User: Which surface of the target does this binder cover? The target is holo-[acyl-carrier-protein] synthase from Gammaproteobacteria, and the design is an 87-residue minibinder.

Target: MMPTGTGIDIVEVERIKTILAQKNGPRFMQKILHASEISECQSYSNQAAYVAKRFAVKEAMAKALGTGIGTQLAFTDMYVEHDALGKPELKFTQDCTQRLNLQDKHVLLSIADEAAYAVAHVMLFAK

Starting binder: GVSDDDVETVVFRHRGREYELRLSEGMARLVKEILETGDLQLLRMVFLGLDQDDVEDPEAFRAFQEFLRSIAPLIERRLEEARRARQ

Structure prediction before any mutation:
Amino acid sequence: MMPTGTGIDIVEVERIKTILAQKNGPRFMQKILHASEISECQSYSNQAAYVAKRFAVKEAMAKALGTGIGTQLAFTDMYVEHDALGKPELKFTQDCTQRLNLQDKHVLLSIADEAAYAVAHVMLFAK
Amino acid sequence: GVSDDDVETVVFRHRGREYELRLSEGMARLVKEILETGDLQLLRMVFLGLDQDDVEDPEAFRAFQEFLRSIAPLIERRLEEARRARQ
Repeated sequence: MMPTGTGIDIVEVERIKTILAQKNGPRFMQKILHASEISECQSYSNQAAYVAKRFAVKEAMAKALGTGIGTQLAFTDMYVEHDALGKPELKFTQDCTQRLNLQDKHVLLSIADEAAYAVAHVMLFAK
Repeated sequence: GVSDDDVETVVFRHRGREYELRLSEGMARLVKEILETGDLQLLRMVFLGLDQDDVEDPEAFRAFQEFLRSIAPLIERRLEEARRARQ
């Protein structure tokens, strides 16, 4: 099985923190996070780190597909869940899945972070 | 609300006019970083992070968005030229 795409992205947490500190920082969060992630993030003590990780994941996915973020693949079309072992998995809205034929792909995700940075790597494989 | 102590005025030109836009010190720093480094991810991040309700001057805000949108192709061209020059 050969990969059909790969993408990696790194995000500085302080850049996210600066934007979230604006009066309307919650509107930025709404542009980046799926509704399920907004609910989860509200209980998270370091919201900037949370958003930085999700931003990196979604940029990495866009790079792996080669589409970029836009009308075909929006930030809010994507969200991260964790399986029973705690492994992060990238999920998509139904409309996005159909538009990009994601049901025909395996999407593998890895996330790493330090205090200052979040890094995400996405690999795509054909089913 | 941002206090005057935490605000910087960013002056820019767009289509032959000069505009002033008041930004937080943090946001102004991010804008300066975009111009110095050509970081397209940061440009997109800042573009998404700007909100009309955070600024006092809607015309300056719209002009600033157009300004940011206009520099992305110039940054891409410079990066492409720099890569070719290193060959």

Model: It covers a mostly helical surface, where the target's hydrophobic Ile19, Phe28, Phe55 and Phe75 lie among charged residues such as Asp9, Arg15 and Arg27. The structures, and the verdicts on whether binding rises, falls or holds, are computed rather than measured. Each mutant is built on the best binder so far, called the reference.

User: What does p.Glu33Trp+p.Leu48Gln do to affinity?

Model: Binder Glu33, in helix 1, forms a salt bridge with target Arg15, while binder Leu48, in helix 2, rests against target Phe28 and Phe75. Predicted affinity falls sharply. No reliable bound arrangement emerges. Polar glutamine may suit those rings poorly, but either substitution could be responsible.

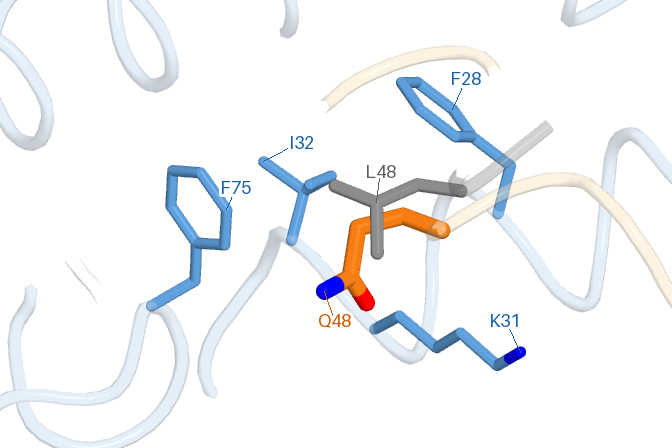
The p.Leu48Gln site, with the old side chain gray, the new one orange, and target Phe28, Lys31, Ile32 and Phe75 blue. Throughout, dashed lines are the polar contacts of just the one model drawn; the discussion ignores those that don't recur across predictions.

User: Predict which way p.Asp54Asn shifts affinity.

Model: Asp54, in a binder loop, hydrogen-bonds to target Asn24. Predicted affinity moves in neither direction, so the reference stays. The asparagine finds no lasting partner, but the backbone of binder Gly49 bonds to target Gln22 and Asn24, perhaps compensating.

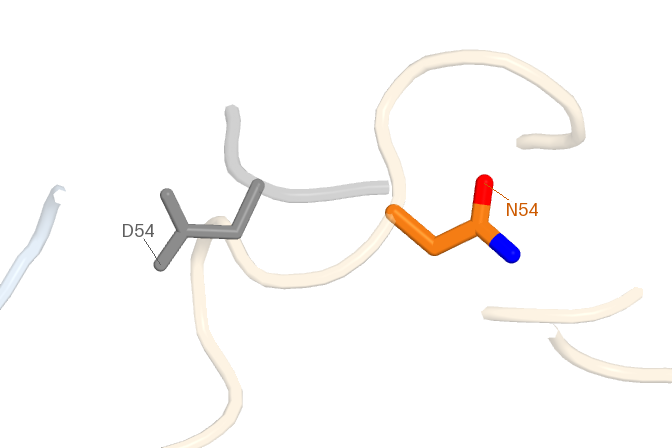
The p.Asp54Asn site, with the old binder overlaid on the new pose and no target residue near enough to draw.

User: Would p.Gln41Tyr strengthen the grip?

Model: Binder Gln41, in helix 2, hydrogen-bonds to target Asp9 and touches Phe55. The modelled grip weakens. Tyrosine keeps that bond and lies against target Asp9, Phe55 and Glu59, while binder Leu30 leaves target Ile19. A bulky ring may fit awkwardly between acidic side chains.

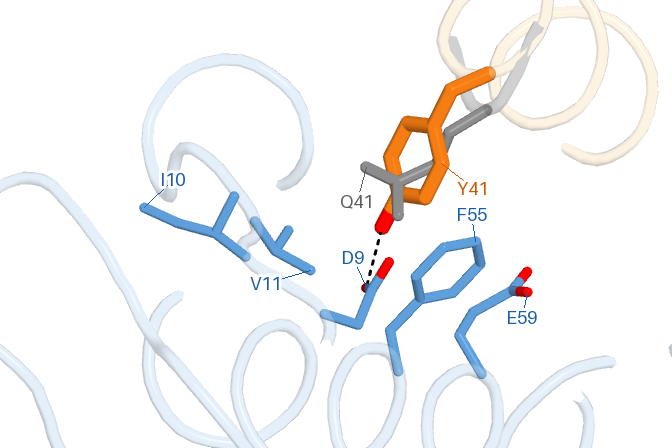
The p.Gln41Tyr substitution near target Asp9, Phe55 and Glu59.

User: I'm worried p.Met45Val might wreck binding. Should I be?

Model: Binder Met45 reaches from helix 2 to target Arg15, Ile16, Ile19, Phe28 and Phe55. Yes, binding is predicted to worsen greatly. Of those partners, valine retains only Ile19 and Phe55, so it is probably too short to fill the space.

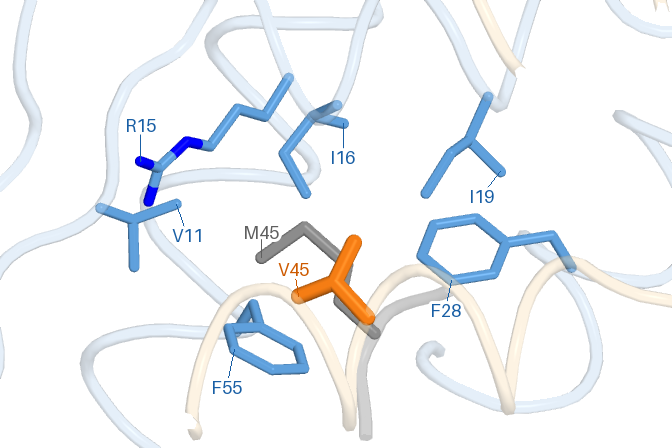
The p.Met45Val substitution among target Arg15, Ile16, Ile19, Phe28 and Phe55.

User: Were the binder to carry p.Gln41Arg, how would it fare?

Model: This again replaces the glutamine beside target Asp9 and Phe55. The mutant is predicted to fare better and becomes the reference. Arginine forms a salt bridge with target Asp9 and a hydrogen bond to the Ile10 backbone, and binder Glu20 pairs with target Lys23. A flexible, positive side chain probably suits this acidic spot better than glutamine or tyrosine.

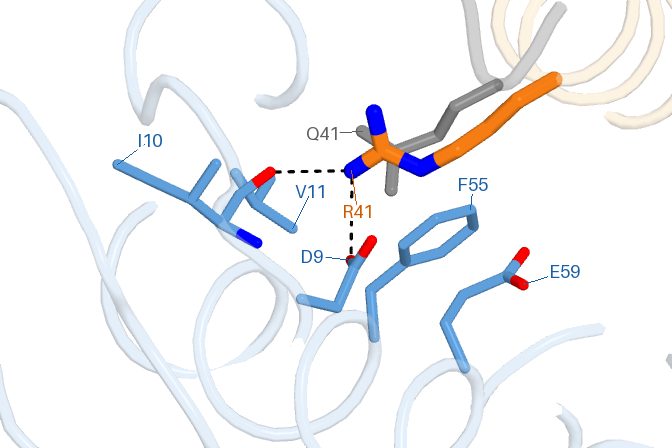
The p.Gln41Arg substitution near target Asp9, Ile10, Phe55 and Glu59.

User: What happens to affinity with p.Arg22Glu+p.Gly26Ser?

Model: Binder Arg22, in strand 2, bonds through its backbone to target Gln22, and binder Gly26, in helix 1, grazes target Thr18. Predicted affinity rises, and both substitutions are carried forward. Glutamate keeps the backbone bond and adds a hydrogen bond to the target Lys23 backbone, while serine hydrogen-bonds to target Thr18. Either new bond could help, as could removing a positive charge near that lysine.

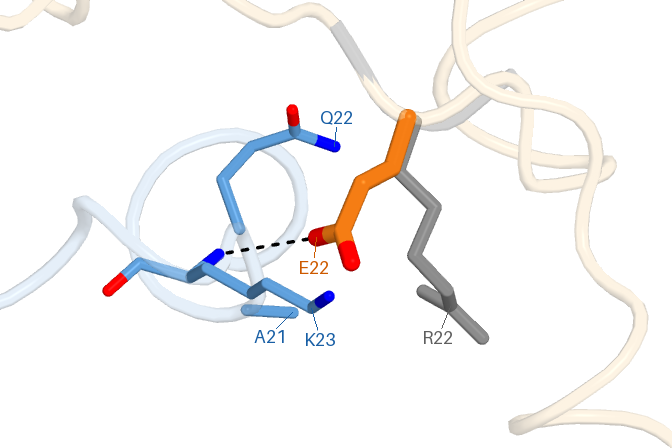
The p.Arg22Glu substitution beside target Ala21, Gln22 and Lys23.

User: In which direction does p.Leu48Asn+p.Glu56Arg move affinity?

Model: Binder Leu48 contacts target Phe28 and Phe75, and the binder's loop residue Glu56 touches target Gly70. The prediction points steeply downward. The mutant cannot be placed on the target with confidence. Lost hydrophobic contact is a plausible cause, though the charge reversal may contribute.

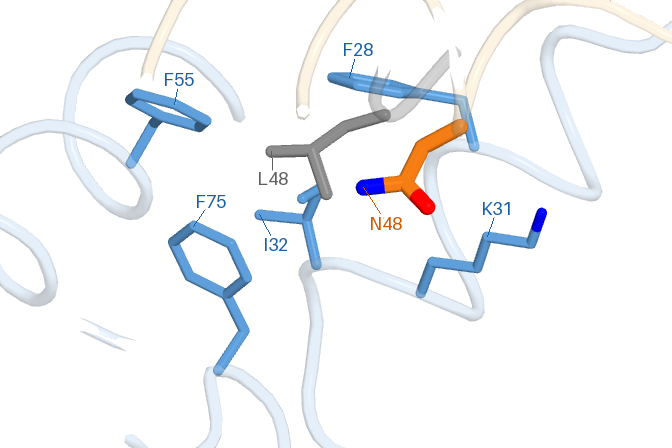
The p.Leu48Asn site with target Phe28, Phe55 and Phe75.

User: Would p.Arg41Ile+p.Asp51Lys tighten the binder's hold?

Model: Binder Arg41 pairs with target Asp9, and Asp51, in a binder loop, with target Arg27. No, the computed hold is far weaker. There is no dependable pose to inspect, but neither replacement can preserve its salt bridge, and lysine may repel target Arg27.

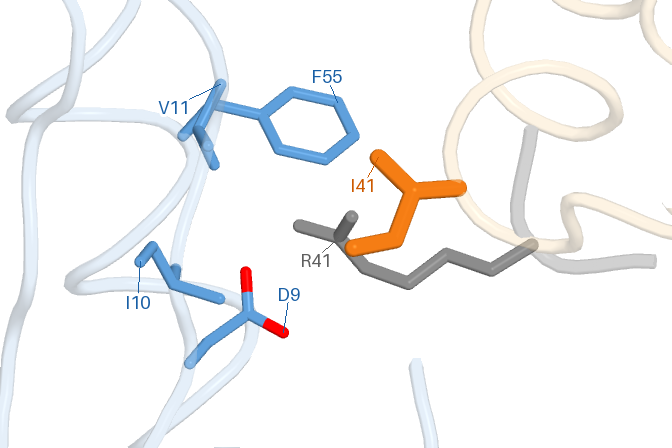
The p.Arg41Ile site with target Asp9, Ile10, Val11 and Phe55.

User: Should I worry about p.Asp39Ser+p.Leu50Phe?

Model: In this reference, the binder's loop residue Asp39 has no stable partner, and its Leu50, in helix 2, bonds through the backbone to target Lys31. No, binding is predicted to improve, and both join the reference. Serine remains unengaged, while phenylalanine leans on target Asn24. Binder Leu30 and Val46 also gain contact with target Ile19. The helices may sit more snugly, though neither substitution can be credited alone.

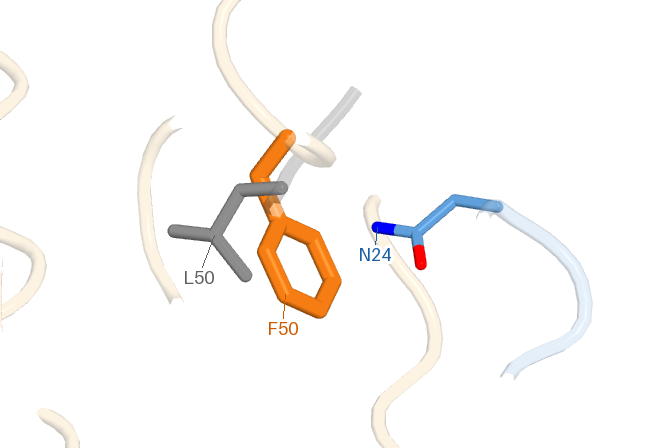
The p.Leu50Phe substitution beside target Asn24.

User: How would p.Asp53Tyr+p.Asp54Gln compare with the reference?

Model: Both binder loop residues lie near target Lys31, Asp53 bonding through its backbone and Asp54 just brushing it. Predicted binding is far worse. No convincing complex emerges, so contacts cannot explain the drop. Removing negative charge beside a positive patch is one possibility.

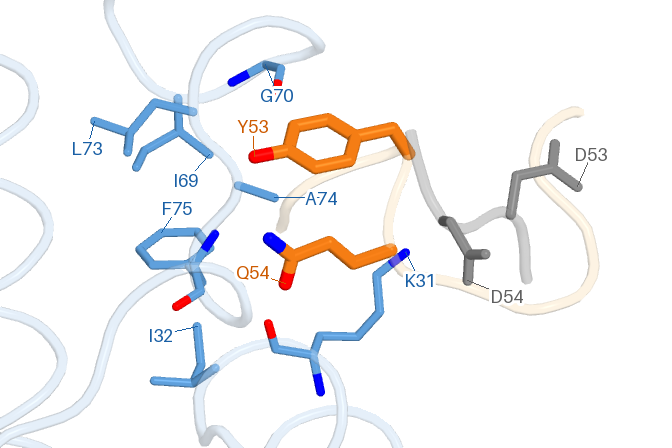
The p.Asp53Tyr+p.Asp54Gln mutant overlaid on the earlier pose, near target Lys31, Ile32, Gly70 and Phe75.

User: What does p.Leu21Val+p.Gln52Glu do to affinity?

Model: Binder Leu21, in strand 2, skims target Gln22, and the loop backbone at binder Gln52 bonds to target Arg27. Computed affinity stays about level, and neither is kept. Valine remains marginal, while glutamate forms a salt bridge with target Arg27. Such a pair may gain little over each charge's interactions with water.

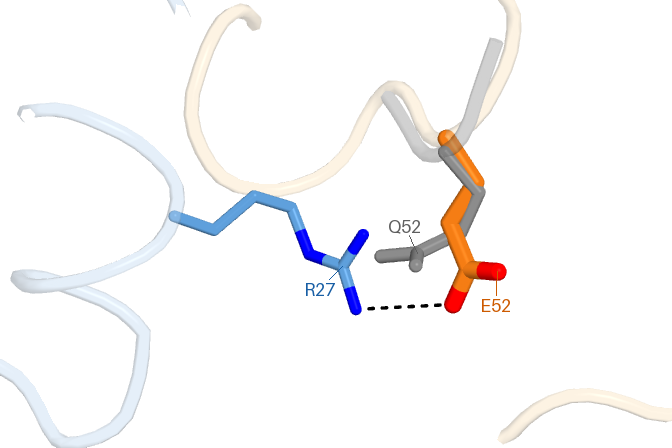
The p.Gln52Glu substitution beside target Arg27.

User: Predict the shift for p.Glu33Lys+p.Phe50Val.

Model: Binder Glu33 pairs with target Arg15, and binder Phe50 rests on target Asn24. Affinity is expected to drop. Lysine puts a positive charge beside that arginine, and valine hardly reaches the asparagine. Repulsion and looser packing may both matter.

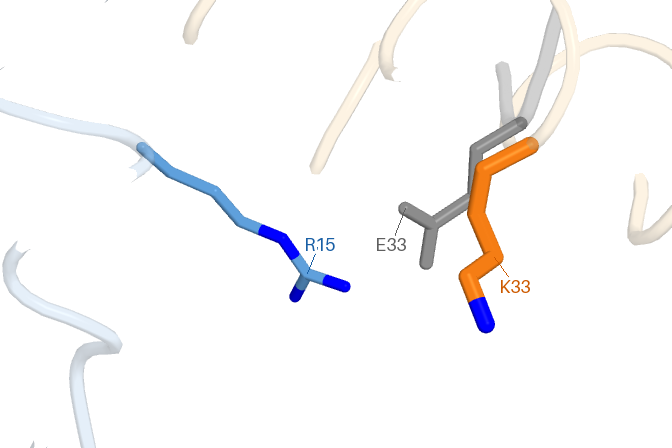
The p.Glu33Lys substitution beside target Arg15.

User: Would p.Leu21Ile+p.Glu22Asp strengthen binding?

Model: Binder Leu21 lightly touches target Gln22, while binder Glu22 bonds to target Gln22 and the Lys23 backbone. No, modelled binding weakens greatly. Those contacts survive, but binder Glu20 loses its salt bridge to target Lys23, and binder Ser26 its hydrogen bond to target Thr18. These conservative substitutions may shift the strand at its neighbours' expense.

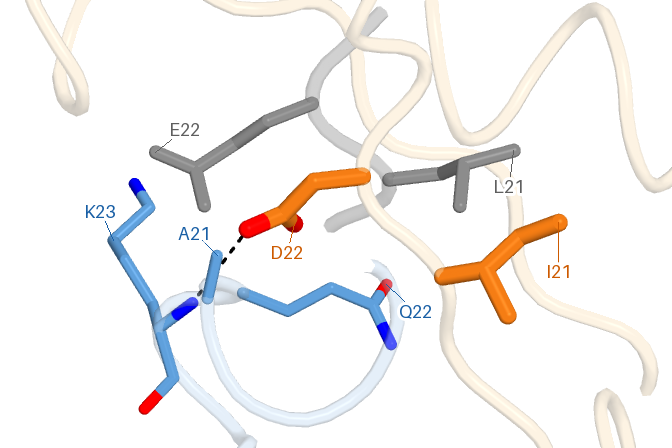
The p.Leu21Ile+p.Glu22Asp substitutions near target Ala21, Gln22 and Lys23.

User: Is p.Arg41Tyr+p.Leu48Ala cause for concern?

Model: Binder Arg41 engages target Asp9 and Ile10, and binder Leu48 spans target Phe28 and Phe75. Yes, binding is predicted to suffer badly. Tyrosine offers target Asp9 a hydrogen bond in place of a salt bridge, and alanine falls short of target Phe75. Both probably cost something, and tyrosine alone is already unfavorable in the starting binder.

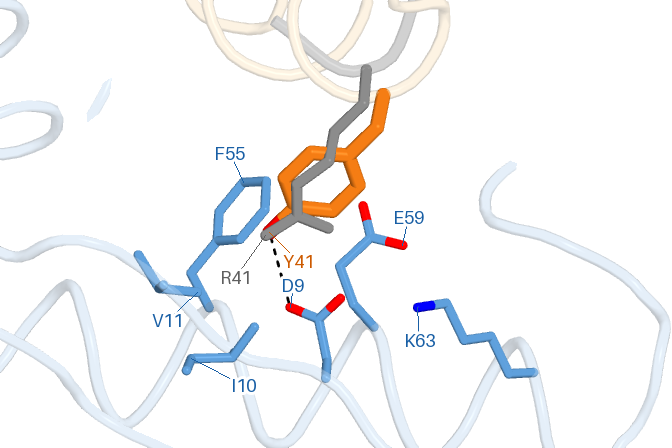
The p.Arg41Tyr substitution near target Asp9, Ile10, Phe55 and Glu59.

User: How would a binder carrying p.Ser26Asp fare?

Model: Binder Ser26 touches and hydrogen-bonds to target Thr18. The mutant is predicted to fare much worse than the reference. Aspartate keeps the touch without the bond, and binder Glu20 and Glu22 lose their links to target Lys23. A larger, charged group that cannot normally donate a hydrogen bond may unsettle this edge.

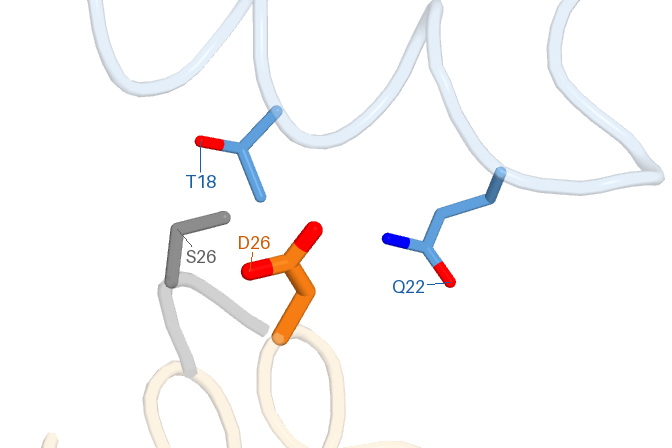
The p.Ser26Asp substitution beside target Thr18 and Gln22.

User: What effect does p.Ser26Gly+p.Asp54Asn have on affinity?

Model: Binder Ser26 bonds to target Thr18, while binder Asp54 only grazes target Lys31. Predicted affinity is greatly reduced. Both replacements make only glancing contacts, and binder Val55 leaves target Thr71. Since p.Asp54Asn alone appears neutral in the starting binder, the missing serine hydroxyl is the likelier cause, although the background differs.

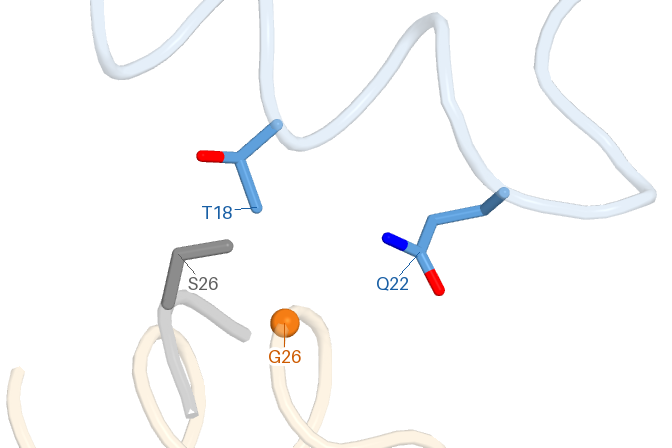
The p.Ser26Gly substitution beside target Thr18 and Gln22.

User: Which way does p.Glu22Gln+p.Leu48Met push affinity?

Model: Binder Glu22 bonds to target Gln22 and Lys23, and binder Leu48 meets target Phe28 and Phe75. Computed affinity goes far down. Methionine keeps both rings and adds target Lys31 and Ile32, but glutamine disengages and binder Ser26 loses target Thr18. Losses along that edge may outweigh the added contacts, though methionine's own effect is unresolved.

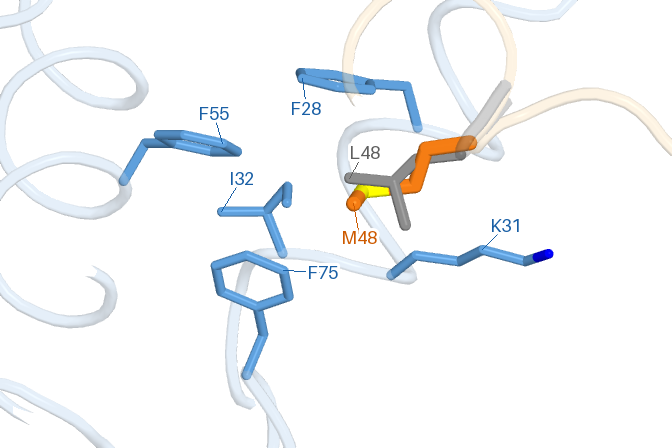
The p.Leu48Met substitution among target Phe28, Lys31, Ile32 and Phe75.

User: Would p.Met27Gln+p.Leu48Trp give a firmer grip?

Model: Binder Met27, in helix 1, lies against target Thr18 and Gln22, and binder Leu48 against target Phe28 and Phe75. No, the predicted grip is much weaker. No trustworthy pose results. Tryptophan may be too bulky, or glutamine too polar to replace methionine.

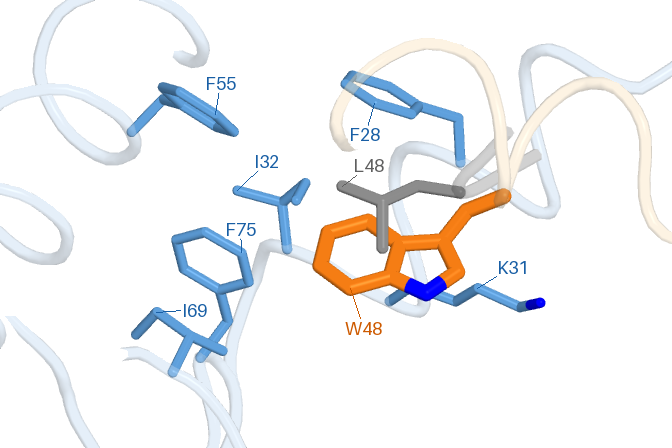
The p.Leu48Trp site with target Phe28, Ile32, Phe55 and Phe75.

User: Which design comes out best overall?

Model: The one carrying p.Arg22Glu+p.Gly26Ser+p.Asp39Ser+p.Gln41Arg+p.Leu50Phe. It is predicted to bind far better than the starting binder, with a confidently modelled interface.

Its sequence: GVSDDDVETVVFRHRGREYELELSESMARLVKEILETGSLRLLRMVFLGFDQDDVEDPEAFRAFQEFLRSIAPLIERRLEEARRARQ

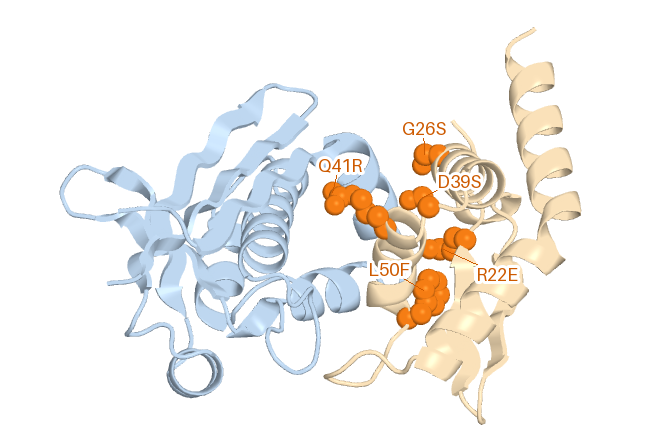
The whole final complex, with the target pale blue, the binder pale orange and side chains that differ from the start as orange spheres.

User: What does this target want from a binder?

Model: The predictions favor a hydrophobic centre on binder helix 2, with a long Met45 against target Ile19 and Phe55, and binder Leu48 against target Phe28 and Phe75. Every mutant replacing that leucine has much weaker predicted binding, though each also carries another substitution.

Around the centre, they favor complementary charges, most clearly binder Arg41 at target Asp9, along with binder Glu33 at target Arg15 and binder Glu20 at target Lys23. They also favor a small hydrogen-bonding serine at binder position 26, facing target Thr18. Binder Glu22 near target Lys23 and binder Phe50 on target Asn24 look useful, on evidence from paired substitutions only.

The predictions argue against shortening binder Met45, placing tyrosine at position 41 or aspartate at 26, and, less directly, stripping negative charge from the loop after helix 2 or setting a positive charge beside target Arg15.